# Designing a minibinder for the rhodanese thiosulfate sulfurtransferase

The target is thiosulfate sulfurtransferase (rhodanese) from Enterobacteriaceae.

Target sequence: MSTSFFVAADWLAEHIDDPEIQIIDARMAPAGQEALRDMAAEYRAGHVPNALFFDIEALSDHTSPLPHMMPRAEAFAVAMRELGVCSDKHLVVYDEGNLFSAPRAWWMLRTFGVEKVSILAGGLEGWRRDETAAGTRDAGGGRRGIRRAVRSSTN

Starting binder: MSNLEKFFKRLESVQPDPSEWKSGENSYEKEVEFEDEDYYYKAKFLFDKKTGLVDLIFVEREKK

The predicted pose of the binder on its target:
Amino acid sequence: MSTSFFVAADWLAEHIDDPEIQIIDARMAPAGQEALRDMAAEYRAGHVPNALFFDIEALSDHTSPLPHMMPRAEAFAVAMRELGVCSDKHLVVYDEGNLFSAPRAWWMLRTFGVEKVSILAGGLEGWRRDETAAGTRDAGGGRRGIRRAVRSSTN
Amino acid sequence: MSNLEKFFKRLESVQPDPSEWKSGENSYEKEVEFEDEDYYYKAKFLFDKKTGLVDLIFVEREKK
């Protein structure tokens, strides 16, 4: 199967419960915002349905003098097992929509052997504009009316 | 294929080139640039001489 670099939000919504797809929240605070934002807290407050939190900062090798270096393969494997990531599934990673961190997560996953990795085009921002099933309490999985109420304008 | 998809196709195949990449004490480094209608993008790569891995450190974007 050919795996695209990007998948659209409407495609992901159609496949939201597909057991062969795993969704990865790879949001990381952009440089200069680290003290203002807690990405784990933002994940708990709302995320794409079924998304797992991929904490890039926690997964990086901090013993290197270089920032955000690739972890050792063994450490990565343990972290993925604890997270429940299956390397033979199609992983869809996203960030806020700014492309700051989803490409990093995409690179990490491919480096350690995941063959099928795509990025959600438009990130969480694009997902929320389409009003597809978000993982917040208001989107409490499967509310059909909410999905159908999506409007094109956010003026 | 969109410009952003073309960019990611290039990123997927990045290999270190000691004759082209900027040499540091422990690394070779390269920035790969592209743009779309709204943004300039920059991808920072690092080849770690110790581990032999090519590493995509971050992507940055700047509004036009």

All structures are computed, and each change in binding reflects how a structure prediction model rates the variant's interface, not a measurement.

## The third strand and the helix

Step 1, Y41→K + L56→F + I57→L, sharply decreases predicted affinity. In the starting binder, Y41 rests on target L99, L56 lies against target P103 and W107, and I57 only grazes the target's P67–M69 stretch. The variant has no reliable docked position, so lost packing at 41 or crowding at 56 are only possible causes.

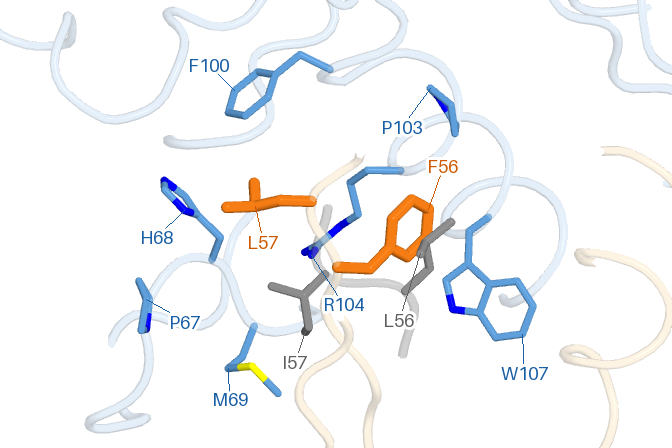
L56→F and I57→L near target H68, P103, R104 and W107, with old side chains in gray, new ones in orange and target residues in blue. Dashes in these pictures mark polar contacts in a single prediction; the text follows the consensus of the predictions, so the two can differ.

In step 2, E5→L + L11→I + D55→E is predicted to be strongly deleterious. Binder E5 originally touches target F6, and L11 brushes target W106 and W107. Binder D55 forms a salt bridge with target R104 and a hydrogen bond to the backbone of target M70. Glutamate keeps the charge but may be too long here, although the variant's placement is too uncertain to tell.

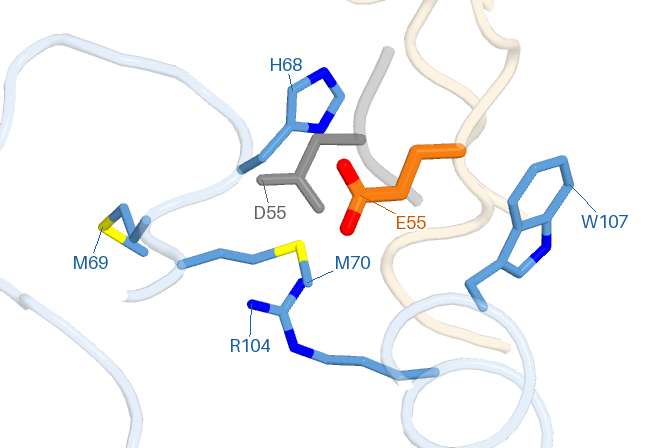
D55→E beside target M69, M70 and R104.

With L11→M + L56→K in step 3, predicted affinity decreases steeply. The model cannot settle on a binding mode. Binder L11 is peripheral, so the likelier cause is the charge at 56, where leucine meets the nonpolar rings of target P103 and W107 and the positive target R104 is close.

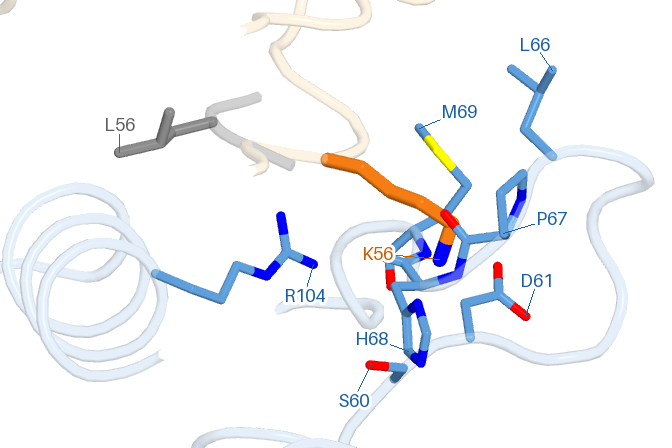
L56→K, overlaid on the earlier pose, with target H68, M69 and R104.

Step 4 makes L4→F + E12→Q, and predicted affinity decreases. Binder L4 sits against target F6 and L99, while E12 touches target F5 and W106 and pairs with target R110. Glutamine cannot form that salt bridge and phenylalanine needs more room, but no dependable complex emerges to separate these effects.

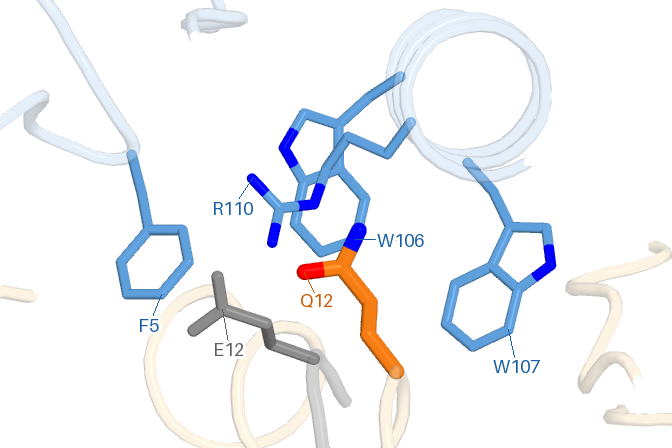
E12→Q, overlaid on the earlier pose, near target F5, W106 and R110.

For D55→A + V59→I, step 5, predicted affinity increases greatly. Binder A55 gives up the aspartate's salt bridge and hydrogen bond but still touches target M70. At binder 59, isoleucine keeps the contact with target P103, leaves target L99 and makes a backbone hydrogen bond with target F100. Binder I57 also settles onto target H68. Shedding a partly buried charge may let the strand sit closer, though neither replacement is tested alone. This becomes the working design.

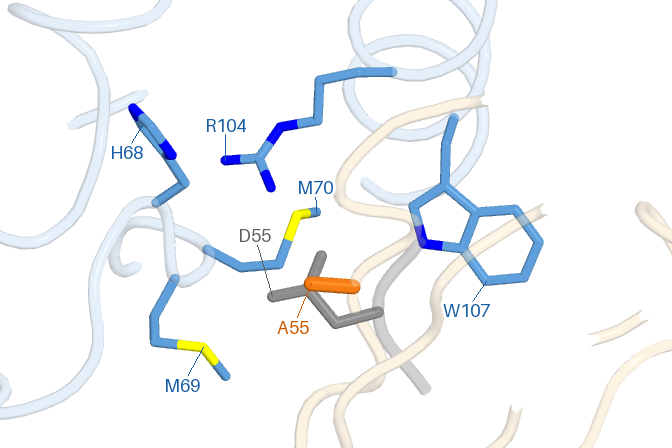
D55→A next to target M70, R104 and W107.

## Outlying contacts and the nonpolar patch

In step 6, K9→I + V14→Y + S27→I is predicted to be highly deleterious. Binder I9 touches target F5 as the lysine does, while Y14 and I27 turn glancing contacts with target W107 and L66, respectively, into real packing. Binder L11 reaches target W107 too. These added contacts do not explain the loss.

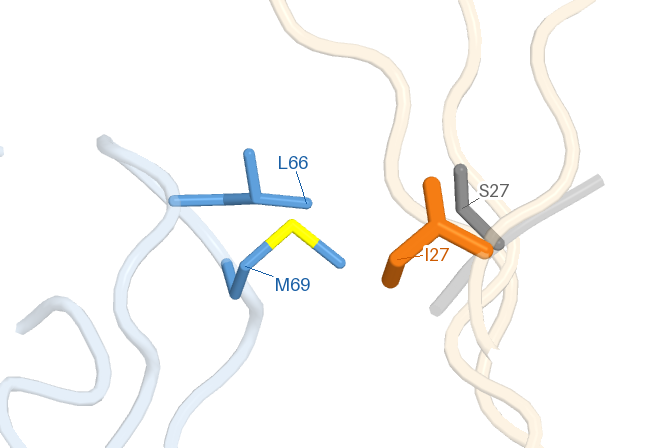
S27→I with target L66 and M69.

Step 7, F58→H + R61→K, brings a large decrease in predicted affinity. Binder H58 stays against target F100, and K61 reproduces the arginine's contact with target N98 and its hydrogen bond to the backbone of target G97. Only binder L4's contact with target L99 disappears, which says little about so large a drop.

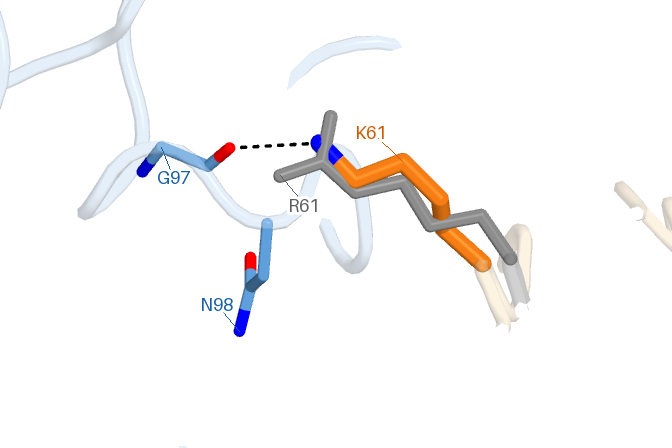
R61→K beside target G97 and N98.

With L11→W + I57→Q + I59→Y in step 8, predicted affinity decreases substantially. The binder docks differently, with neither W11 nor Q57 holding a stable contact. Binder Y59 lies on target F6 and L99, in place of isoleucine's contacts with target F100 and P103. The bulky rings may not fit the earlier arrangement.

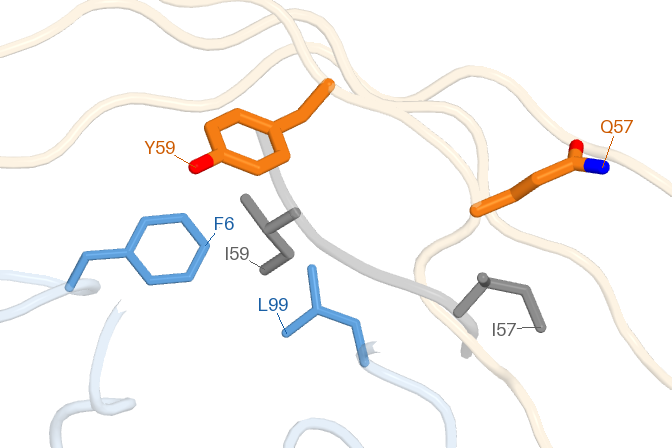
I59→Y and I57→Q with target F6 and L99, the old binder overlaid on the new pose.

Step 9, F8→L + F47→L + L56→I, is predicted to be strongly deleterious. Binder L8 touches the same target residues as phenylalanine (F5, F6, P103, W106 and I119) but probably fills this hollow less well. Binder 47 loses its faint contact with target M69, and I56 keeps target W107 but loses P103. Hydrogen bonds from binder V54 to target W107 and binder R61 to target G97 also go. Shape appears to matter as well as hydrophobicity.

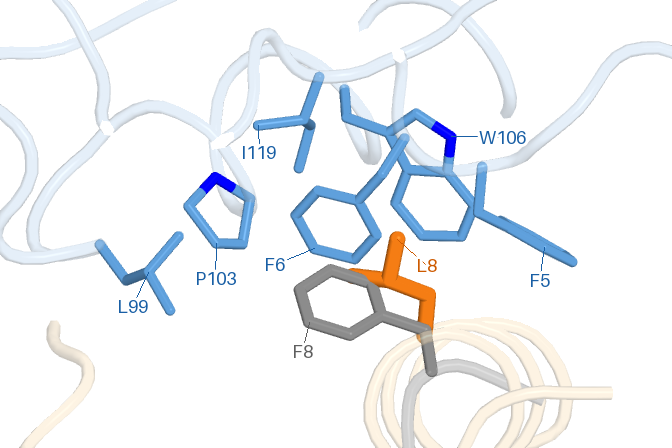
F8→L among target F5, F6, P103, W106 and I119.

## Charged residues and the loop around target M69

In step 10, E12→K + A55→S + I57→K decreases predicted affinity by a wide margin. No trustworthy pose results. Lysine at binder 12 would face target R110 with a like charge in place of a salt bridge. The other replacements put polar groups where binder A55 and I57 lean on target M70 and H68.

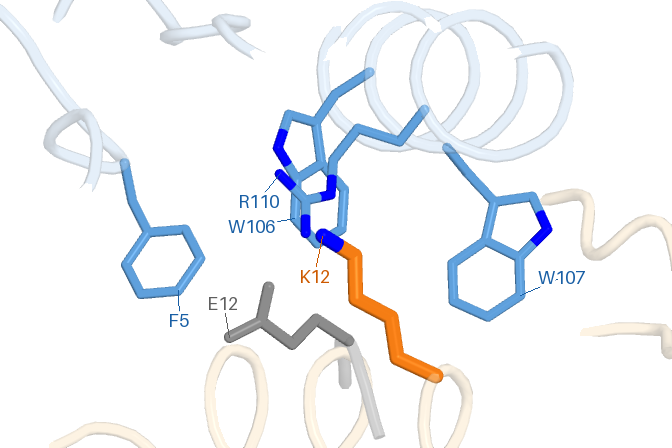
E12→K, overlaid on the earlier pose, near target F5, W106 and R110.

Step 11, N26→S + F45→H + D48→I, is predicted to be very deleterious. In the working design, N26 meets target L66, F45 meets target W107, and D48 rests on target M69 near the like charge of target D61. Any relief of that repulsion may be outweighed by weaker packing at 26 or 45, but the variant cannot be placed with confidence.

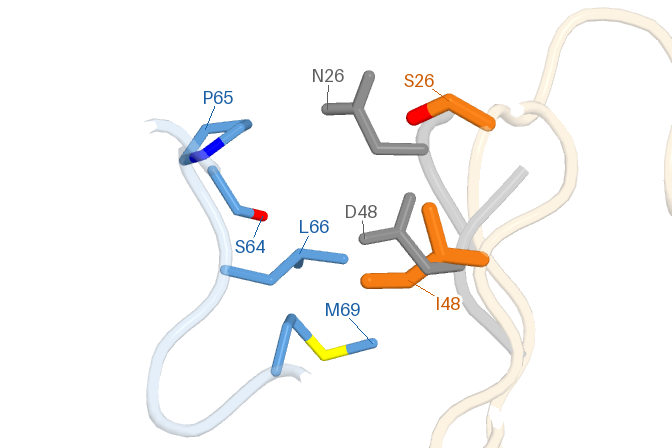
D48→I and N26→S, overlaid on the earlier pose, with target P65, L66 and M69.

With L46→R + F47→W + E62→K in step 12, predicted affinity increases. Binder R46 keeps the leucine's packing on target M69 and adds a hydrogen bond to the backbone of target P67, a dual role suited to arginine's long stem and polar tip. Binder W47 and K62 make no lasting target contact. Elsewhere, binder L56 gains packing on target R104, and R61 loses its bond to target G97. R46 is the most visible explanation, though unproven, and all three replacements enter the working design.

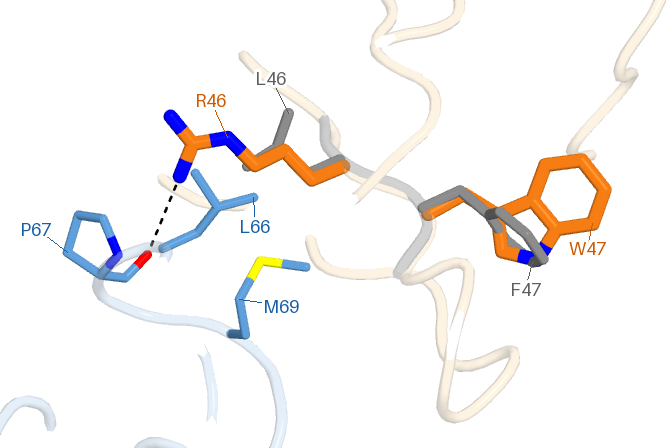
L46→R and F47→W by target L66, P67 and M69.

For step 13, R46→L + A55→N + I59→V, predicted affinity decreases sharply. Binder L46 still touches target M69 but cannot bond to target P67. Binder N55 adds contact with target M69 and a hydrogen bond to the backbone of target M70, so extra bonding there is no guarantee of improvement. Binder V59 regains target L99 and keeps the backbone bond with target F100, which therefore does not require isoleucine. The loss cannot be assigned to one replacement.

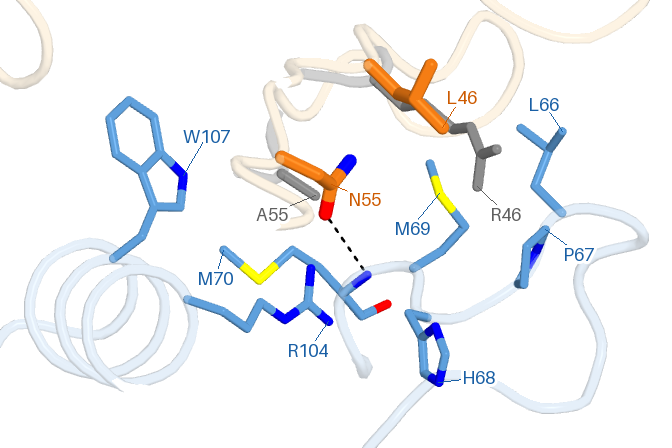
A55→N and R46→L along target P67, M69 and M70.

## The strand beside target F100 and H68

Step 14, S23→E + F58→H + E60→L, is predicted to be beneficial. Binder 23 stays clear of the target, and H58 takes over the phenylalanine's contact with target F100. Binder L60 now packs on that same ring, where glutamate has no regular partner, and R61 recovers its bond to target G97. Covering an aromatic ring with leucine plausibly helps. F58→H also appears in step 7, so its effect depends on context or on the accompanying replacements. The working design takes all three.

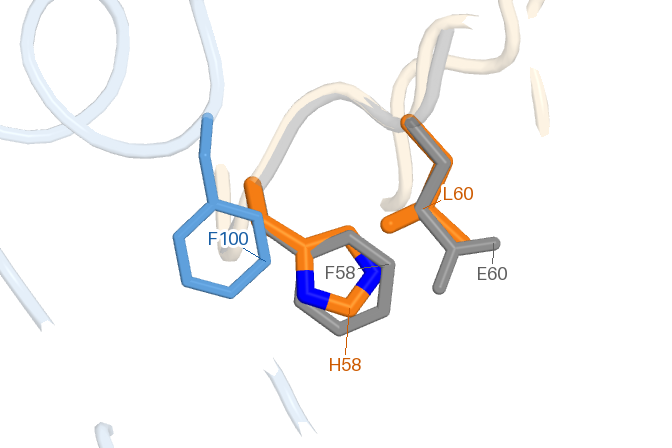
F58→H and E60→L around target F100.

In step 15, K50→L + L56→Q + I57→H produces a large decrease in predicted affinity. The model finds no convincing complex. Leucine cannot make binder K50's hydrogen bond to target T63, glutamine is a polar substitute against target P103 and W107, and histidine alters the surface facing target H68.

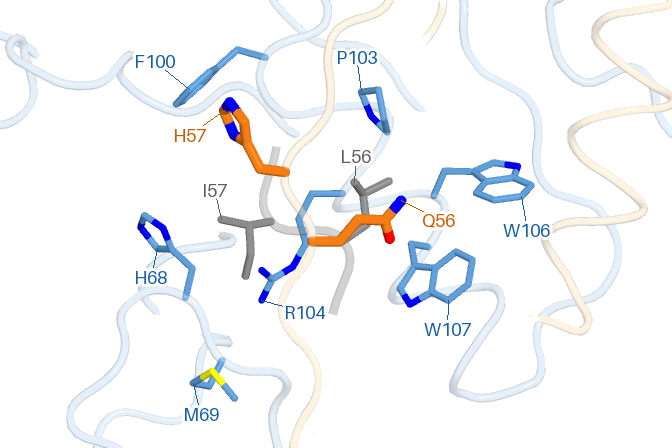
L56→Q and I57→H near target H68, P103, R104 and W107.

Step 16, F8→M + L56→I + R61→A, is predicted to be severely deleterious. The docking is again uncertain. Binder 8 loses the ring that fills the hollow by target W106, binder 56 changes shape against target P103, and alanine lacks R61's reach to target G97 and N98. Any of these could contribute.

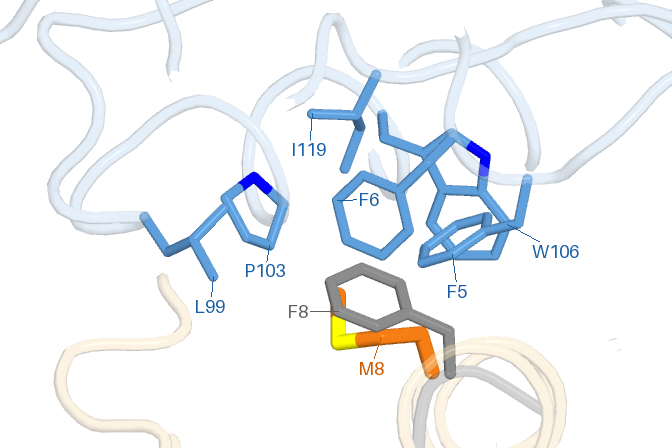
F8→M among target F5, F6, P103, W106 and I119.

With N26→Y + I57→Q + H58→M, step 17 is predicted to be roughly neutral. Binder Y26 and M58 retain their predecessors' contacts, with target P65 and L66 and with target F100, respectively. Binder Q57 trades packing on target H68 for a hydrogen bond to its backbone, while R46 loses its bond to target P67. Gains and losses may cancel, and the working design is unchanged.

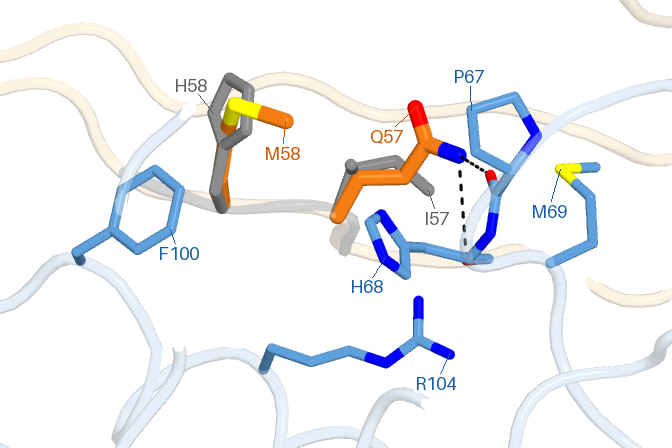
I57→Q and H58→M beside target H68 and F100.

## The interface as a whole

The best design comes from step 14 and has much higher predicted affinity than the start, with a confidently modelled interface. It carries S23→E + L46→R + F47→W + D55→A + F58→H + V59→I + E60→L + E62→K.

Final binder: MSNLEKFFKRLESVQPDPSEWKEGENSYEKEVEFEDEDYYYKAKFRWDKKTGLVALIHILRKKK

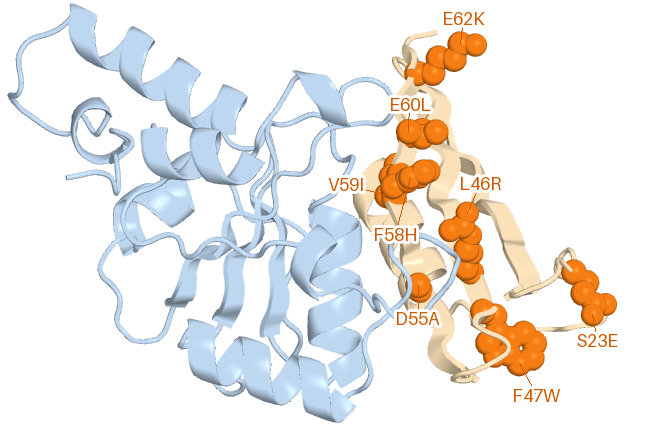
The final complex, with the target in pale blue, the binder in pale orange and side chains changed from the start as orange spheres.

Since replacements come in groups, the preference at each position is an inference. The predictions favor a nonpolar core: binder F8 in the hollow lined by target F5, F6, P103, W106 and I119, binder L56 on target P103 and W107, binder F45 on target W107, and binder I59 on target P103. Every variant replacing F8 or L56 fares much worse, even with another hydrophobic residue.

Around this core, they favor a small, uncharged binder A55 against target M70 and a hydrophobic L60 on target F100. The preferred polar anchors are binder E12 for target R110, and binder R46 and R61 for the backbones of target P67 and G97. Binder 26, 57 and 58 allow some variation.

The predictions argue against charged or polar side chains at binder 56, loss of the negative charge at 12, larger polar residues at 55, a bulky ring at 59, and assuming that more hydrophobic contact at the rim always helps.